# Reading a nanobody's interface with ferredoxin

The target is ferredoxin: MAYKIEINGAECISCGVCEATCPEVYKMNDEGKSVPIQPVIEDLGCAQEAADNCPVQCITITEQ

The starting binder is a 124-residue nanobody (VHH): QVKLEESGGGSVQTGGSLRLTCAASGRIDDLIFQGWFRQAPGKEREFVSGITWRGNPAGYADSVKGRFTISRDNAKNTVDLQMNSLKPEDTAIYYCAALEMYYRGSKSRVYFYWGQGTQVTVSS

Here is the predicted structure of the unmutated complex.
């Protein structure tokens, strides 16, 4: 099962919640924006929890 | 409980500068983020700039990049927003925000705290 992670960087408020919740899936880039470490992952792990906690809901995860 | 107090707002002419300060007090140990949002009359509140406790690079909205600089003073628990080259479009109420992250069982949760806001007015 594969999952695609998409992040709307323009809406990201640089709060760091995604990296703090799920550092194996998300990191903050040099502009302070959340990006996925890999855009497609095999196991969700904590990825959905981080997306749910995003205060602006800028993370979308879709099953492929 | 976290309390946020803004200061430094006011009126300036186009091209001027202002420095806003947000002081956090109370139970601040679980804060992971402090930042600034603004709301102009008739518009939705929008992100301006923010900084984390984790040492990540500061974030900026595209409309303020290069003109605004955010900084944090850990000793005072303050976050400052230096606003340069101000434009009439920057006129808004500026709100300090802070985000607490905590665990309830194995699940993480987040909570936002908001200041009362400070008016910034930029005249032509």
């Amino acid at each position: 099962m594969a999952y695609k992670i998409e992040i709307n960087g323009a809406e990201c408020i640089s709060c760091g919640v995604c990296e703090a919740t799920c550092p194996e899936v998300y990191k903050m880039n040099d502009e302070g924006k959340s990006v996925p470490i890999q855009p497609v992952i095999e196991d969700l792990g904590c990825a959905q929890e981080a997306a749910d906690n995003c205060p602006v809901q800028c993370i979308t995860i879709t099953e492929q | 409980q976290v309390k946020l107090e803004e200061s430094g707002g006011g009126s300036v002419q186009t091209g001027g500068s202002l420095r806003l300060t947000c002081a956090a007090s109370g139970r601040i140990d679980d804060l992971i983020f402090q930042g600034w949002f603004r709301q102009a009359p008739g518009k939705e509140r929008e992100f301006v700039s923010g900084i984390t406790w984790r040492g990540n690079p500061a974030g900026y909205a595209d409309s303020v990049k290069g003109r605004f600089t955010i900084s944090r003073d850990n000793a005072k628990n303050t976050v400052d927003l230096q606003m340069n080259s101000l434009k009439p479009e920057d006129t808004a109420i500026y709100y300090c925000a802070a985000l607490e992250m905590y665990y309830r069982g194995s699940k993480s949760r987040v909570y936002f705290y908001w200041g009362q806001g400070t008016q910034v007015t930029v005249s032509s």

The site centres on the target's cysteine-containing loop at C12–G16 and the helical stretch from V17 to T21. Around these lie the target's M28, E31–K33, E49, N53, P55 and V56. Numbering runs sequentially along each chain and follows no antibody scheme.

All structures and changes in binding here come from computer prediction, with nothing measured at the bench. Each design is built on and compared with the reference, the best design up to that point.

## The CDR1 and CDR2 side

Q: What does I32M/F112M, in CDR1 and CDR3, do to the starting nanobody?

A: The design ranks higher and becomes the reference. The binder's I32 rested on the target's V17, and the longer, unbranched methionine reaches G16 as well. Next door, the binder's F33 adds a contact with the target's I13. Position 112 meanwhile loses its steady hold on the target's P55. A closer fit around CDR1 may explain the gain, but neither mutation is tested alone.

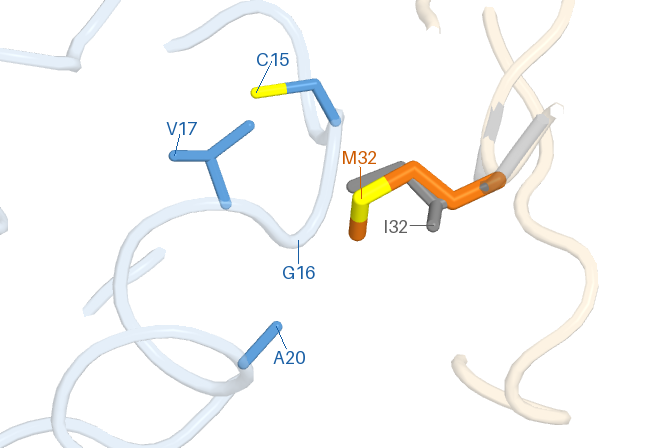
I32M beside the target's C15, G16, V17 and A20, with the old side chain gray, the new one orange and target residues blue. Only one of the repeated predictions is pictured each time, with dashes for its possible hydrogen bonds; only those that persist from model to model count as bonds in the text.

Q: How does R54I/P57R fare in CDR2?

A: The modelled interaction gets weaker, so the pair is dropped. The binder's R54 formed a salt bridge with the target's E19, which isoleucine cannot do, although it lies against G16 and A20. Position 57 shifts from the target's D30 to M28. The binder's N56 loses both E19 and M28, while its T52 gains a hydrogen bond to the target's C15 backbone. Leaving E19 without these partners is a plausible cost.

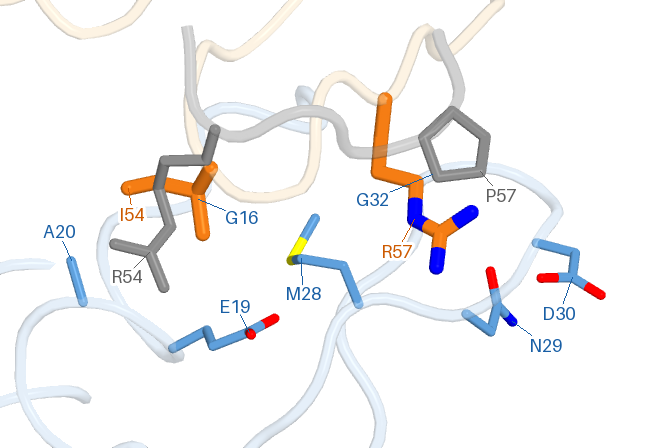
R54I/P57R with target residues including G16, E19, A20, M28 and D30.

Q: What happens with F33W in CDR1?

A: Predicted affinity is about the same, and the reference stays. Tryptophan keeps phenylalanine's contacts with the target's I13 and C15 but gives up S14. Its ring carries an NH donor, and it forms a hydrogen bond to the I13 backbone. Elsewhere, the binder's R54 and N56 both let go of the target's E19, so gains and losses may cancel.

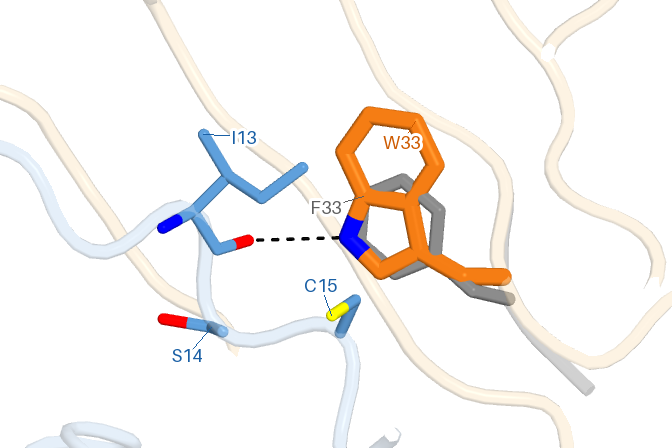
F33W next to the target's I13, S14 and C15.

Q: And M32I/N56S, which restores the original residue at 32?

A: This design ranks lower and is set aside. Isoleucine again touches only the target's V17, losing G16. At binder position 56, the shorter serine stays against the target's M28 but lacks asparagine's hydrogen bond to E19. Either loss could be responsible.

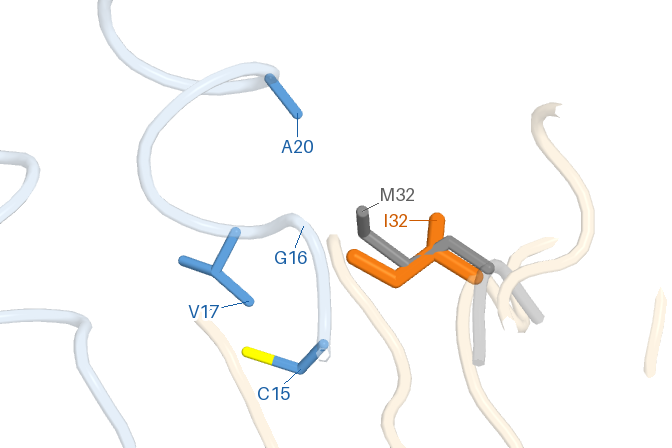
M32I among the target's C15, G16, V17 and A20.

Q: What about G59H/R109H, in CDR2 and CDR3?

A: The pair is predicted to be damaging and is not kept. The binder's G59 only grazed the target's S14 and E31, and its R109 only grazed N53. The new complex cannot be placed reliably, so contacts offer no explanation. A ring may be hard to fit where glycine stood, but that is a guess.

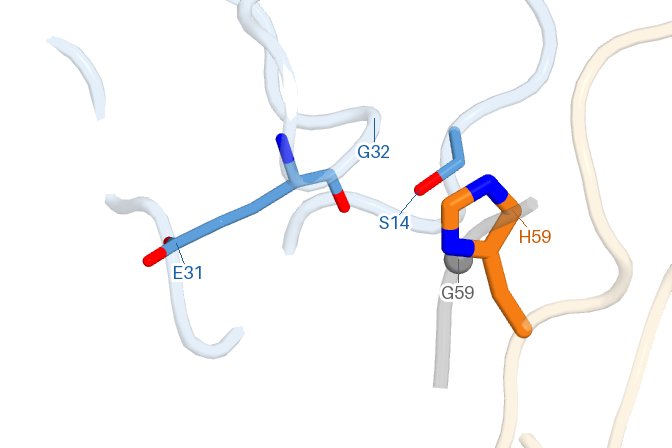
G59H near the target's S14, E31 and G32.

Q: How does A58L in CDR2 compare with the reference?

A: It is expected to be a weaker binder, so alanine stays. The binder's A58 lightly brushed the target's E31 and G32, and leucine finds no lasting partner. Nearby, the binder's N56 loses the target's E19 and M28, and its R54 leaves A20. The extra bulk seems to unsettle the loop.

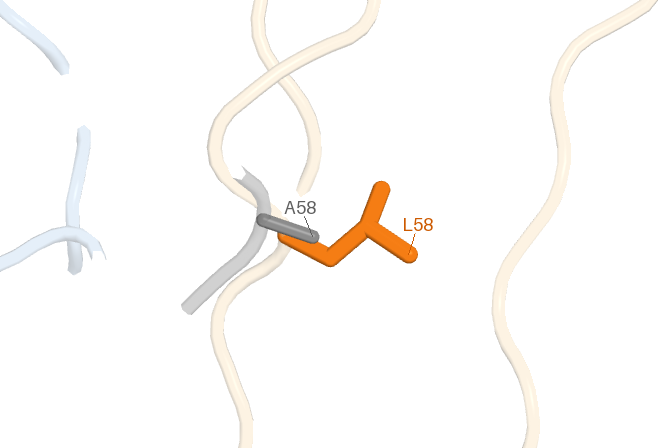
A58L, with no target residue close enough to be drawn.

## CDR3 and its neighbours

Q: What comes of F33W/S108I, in CDR1 and CDR3?

A: The modelled interaction gets stronger, and both mutations enter the reference. The binder's S108 made side-chain and backbone hydrogen bonds to the target's E49 and N53. Isoleucine keeps only the backbone bond to N53, but settles against A20 and T21. W33 again bonds to the target's I13 backbone, while the binder's R54 loses its salt bridge to E19.

F33W alone made little difference, so the gain points to S108I, at least alongside W33. Covering the small side chains of the target's helix may be worth more than serine's hydrogen bonds, which compete with water.

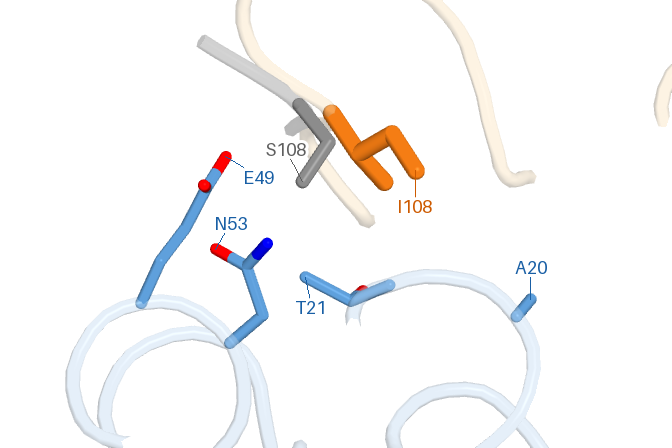
S108I with the target's A20, T21, E49 and N53.

Q: Where does A58L/L99V, in CDR2 and CDR3, land?

A: It lands lower in the ranking and is discarded. The binder's L99 spanned the target's C15 and P55, whereas the shorter valine reaches only P55. L58 again has no steady contact, though the binder's V110 picks up the target's N53 and P55. Since A58L already ranked lower by itself, valine's share is uncertain.

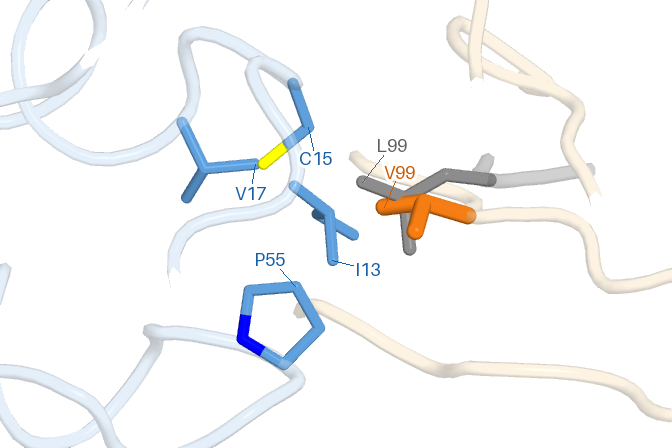
L99V among the target's I13, C15, V17 and P55.

Q: What does L99F do on its own?

A: Predicted affinity is far lower, and leucine stays. No dependable binding arrangement emerges to compare with leucine's contacts at the target's C15 and P55. Phenylalanine is also hydrophobic, so the likelier problem is the size and shape of its rigid ring.

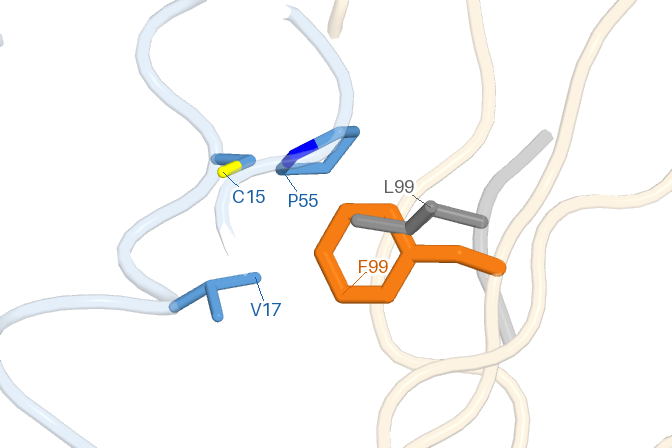
L99F beside the target's C15, V17 and P55.

Q: How does L99W/I108T fare in CDR3?

A: This design ranks much lower and is not adopted. It changes the binder's contact with the target's C15 and P55, along with its contact with A20 and T21. The resulting pose is too uncertain to interpret. Another large ring at 99 fits the crowding idea, but the more polar threonine could also contribute.

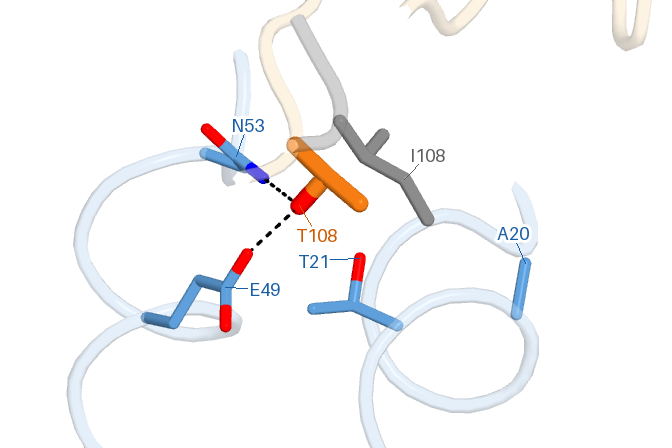
I108T with the target's A20, T21, E49 and N53.

Q: What is the effect of T52F/V110L, in CDR2 and CDR3?

A: The pair is predicted to be severely damaging and is dropped. In the reference, the binder's T52 sits against the target's C15, and its V110 against V17. Both replacements are larger and may not fit, but without a trustworthy pose neither can be singled out.

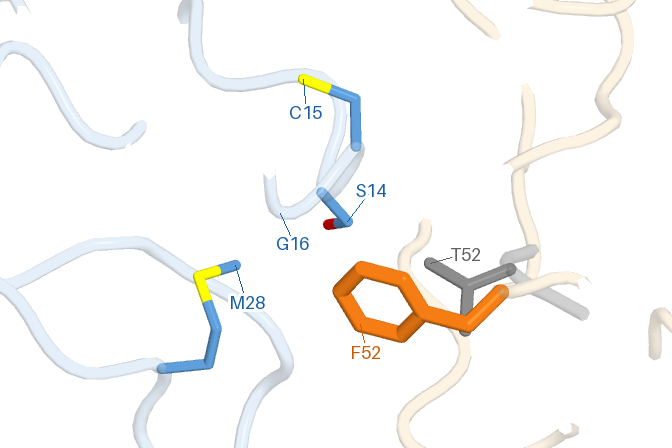
T52F near the target's S14, C15, G16 and M28.

Q: And R109K in CDR3?

A: It is predicted to be tolerated, with no clear gain, so the reference keeps arginine. The binder's R109 hardly touched the target's N53, and lysine makes no regular contact. The swap preserves the charge at a position that seems to contribute little directly.

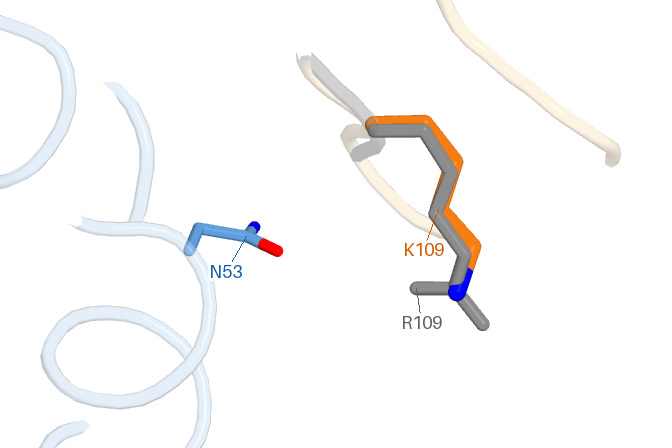
R109K and the target's N53.

## CDR2 and the target's E19

Q: What does P57R do by itself on the current reference?

A: Predicted affinity is higher, making this the new reference. Proline lay against the target's D30 and G32. Arginine stretches across S14, M28 and G32 and forms a salt bridge with E19. The binder's M32 also gains the target's C15 as its T52 loses it.

Arginine's long chain can pack while its charged tip pairs with an acid, which probably explains the gain. In the earlier design with R54I it made no such bridge, so its value appears to depend on context.

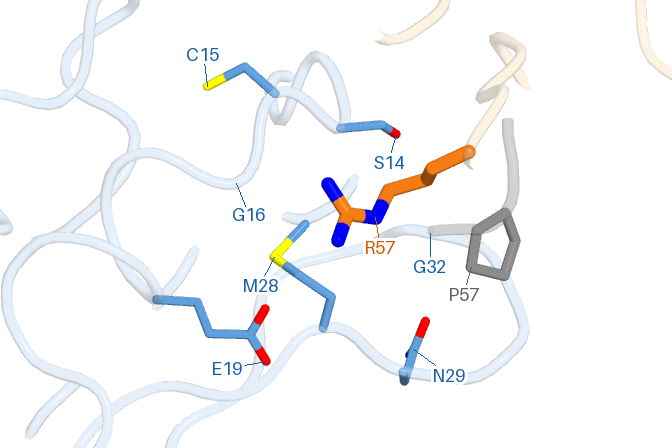
P57R with target residues including S14, E19, M28 and G32.

Q: What follows from N56G, one position away?

A: The modelled interaction weakens, and asparagine is retained. Neither residue has a steady target contact here. However, the binder's R57 loses the target's S14 and its M101 loses V17, while its K65 gains a salt bridge to E31. The effect looks indirect, perhaps because glycine loosens the loop that presents R57.

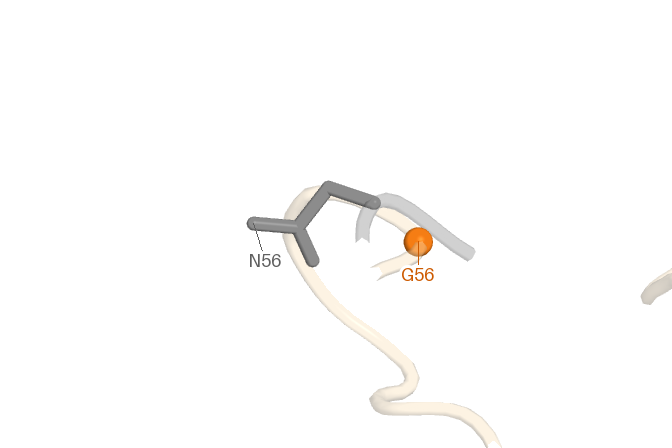
N56G, with no target residue near enough to appear.

Q: How does T52K in CDR2 turn out?

A: It is expected to be a far weaker binder and is not carried forward. Threonine and lysine both only skim the target's S14 and C15, and the same R57 and M101 contacts vanish as with N56G. These changes do not explain so large a drop. As with phenylalanine, the position may simply lack room.

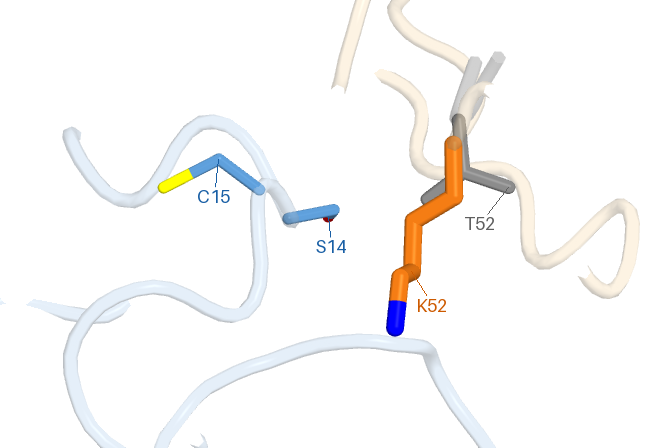
T52K beside the target's S14 and C15.

## Across the three loops

Q: What does S106G/K107H change in CDR3?

A: The ranking is essentially unchanged, so the reference stands. Binder position 106 has no stable contact either way. At 107, histidine turns lysine's glancing approach to the target's E49 into a hydrogen bond, while the binder's M101 loses V17. The added bond brings no evident net benefit.

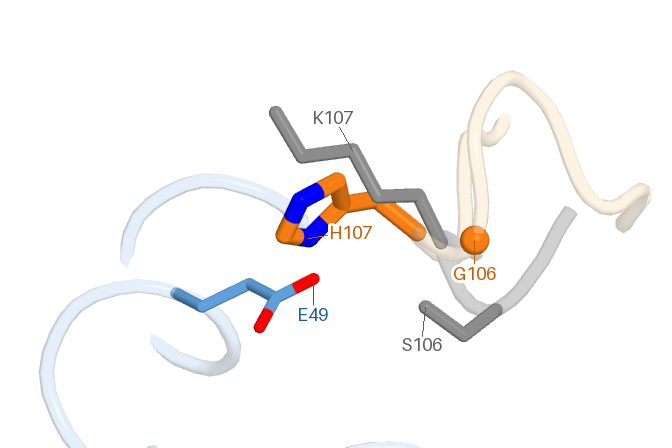
S106G/K107H with the target's E49.

Q: How about W33Y/I108K, in CDR1 and CDR3?

A: Predicted affinity falls sharply, and neither mutation is kept. Tyrosine preserves tryptophan's bond to the target's I13 backbone and also touches S14. Lysine stays against the target's T21 and adds hydrogen bonds involving A20 and E49. Elsewhere, the binder's M32 loses the target's C15 and its R57 loses S14. The contacts leave the size of the drop unexplained. Putting a charge where isoleucine packed could be costly, but the two mutations are not separated.

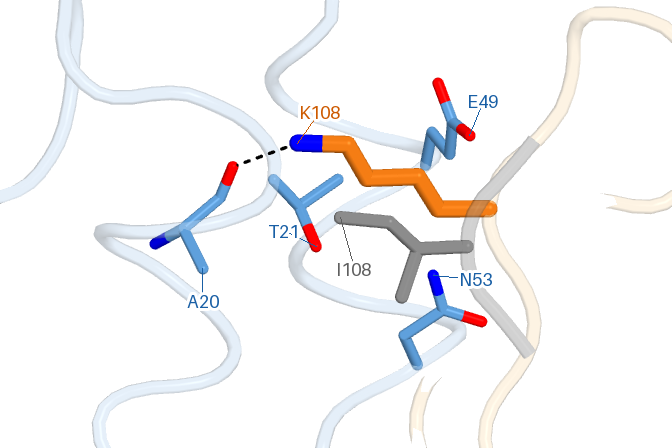
I108K with the target's A20, T21, E49 and N53.

Q: What happens with R57I/L99H, in CDR2 and CDR3?

A: The design ranks far lower and is set aside, with no credible pose to inspect. Isoleucine cannot reproduce arginine's salt bridge to the target's E19, and histidine puts a polar ring where leucine met C15 and P55. Either could account for the result.

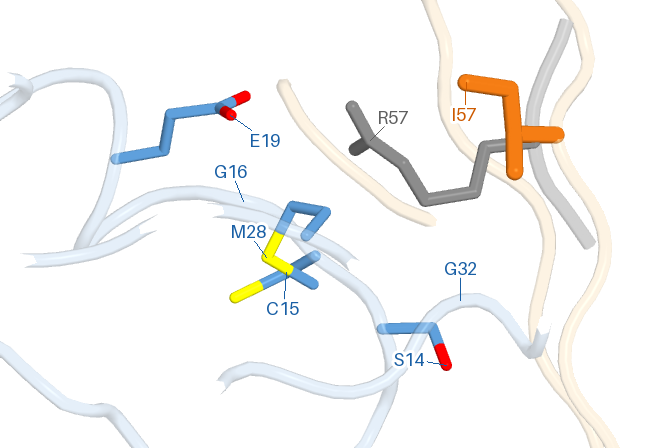
R57I laid onto the earlier design's pose, with target residues including S14, E19, M28 and G32.

## The whole interface

The best design carries I32M/F33W/P57R/S108I/F112M: QVKLEESGGGSVQTGGSLRLTCAASGRIDDLMWQGWFRQAPGKEREFVSGITWRGNRAGYADSVKGRFTISRDNAKNTVDLQMNSLKPEDTAIYYCAALEMYYRGSKIRVYMYWGQGTQVTVSS

It ranks far above the starting nanobody, though its predicted interface is only moderately confident.

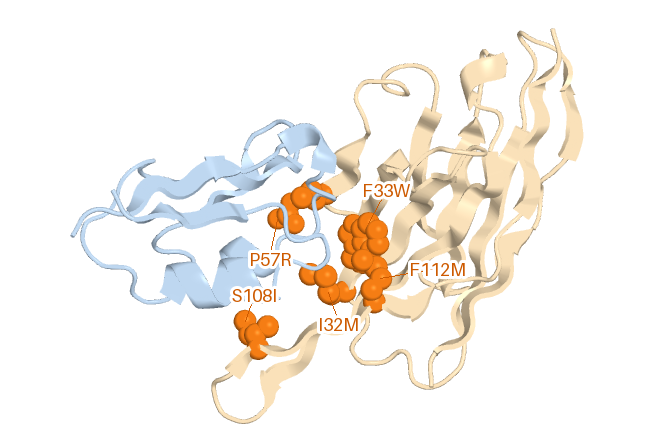
The final complex, with the target pale blue, the binder pale orange and side chains that differ from the start as orange spheres.

The predictions favor a largely nonpolar surface over the target's I13, C15, V17 and P55. On the binder, M32 covers C15 and V17, while W33 and the framework's F37 and F47 gather around I13. Position 33 accepts phenylalanine or tryptophan. L99 spans C15 and P55, with M101 and V110 on V17 and M112 touching P55 in the final model.

Two positions have the clearest support for a predicted gain. Binder position 108 favors isoleucine against the target's T21, with its backbone bonded to N53. Position 57 favors arginine, lying along the target's M28 and pairing with E19.

The predictions argue against rings at binder position 99, larger side chains at 52 and 58, and glycine at 56. Lysine or threonine at 108 is also suspect, though each appears only with another mutation. Positions 106, 107 and 109 tolerate the changes tried, and an extra hydrogen bond is no guarantee of higher predicted affinity.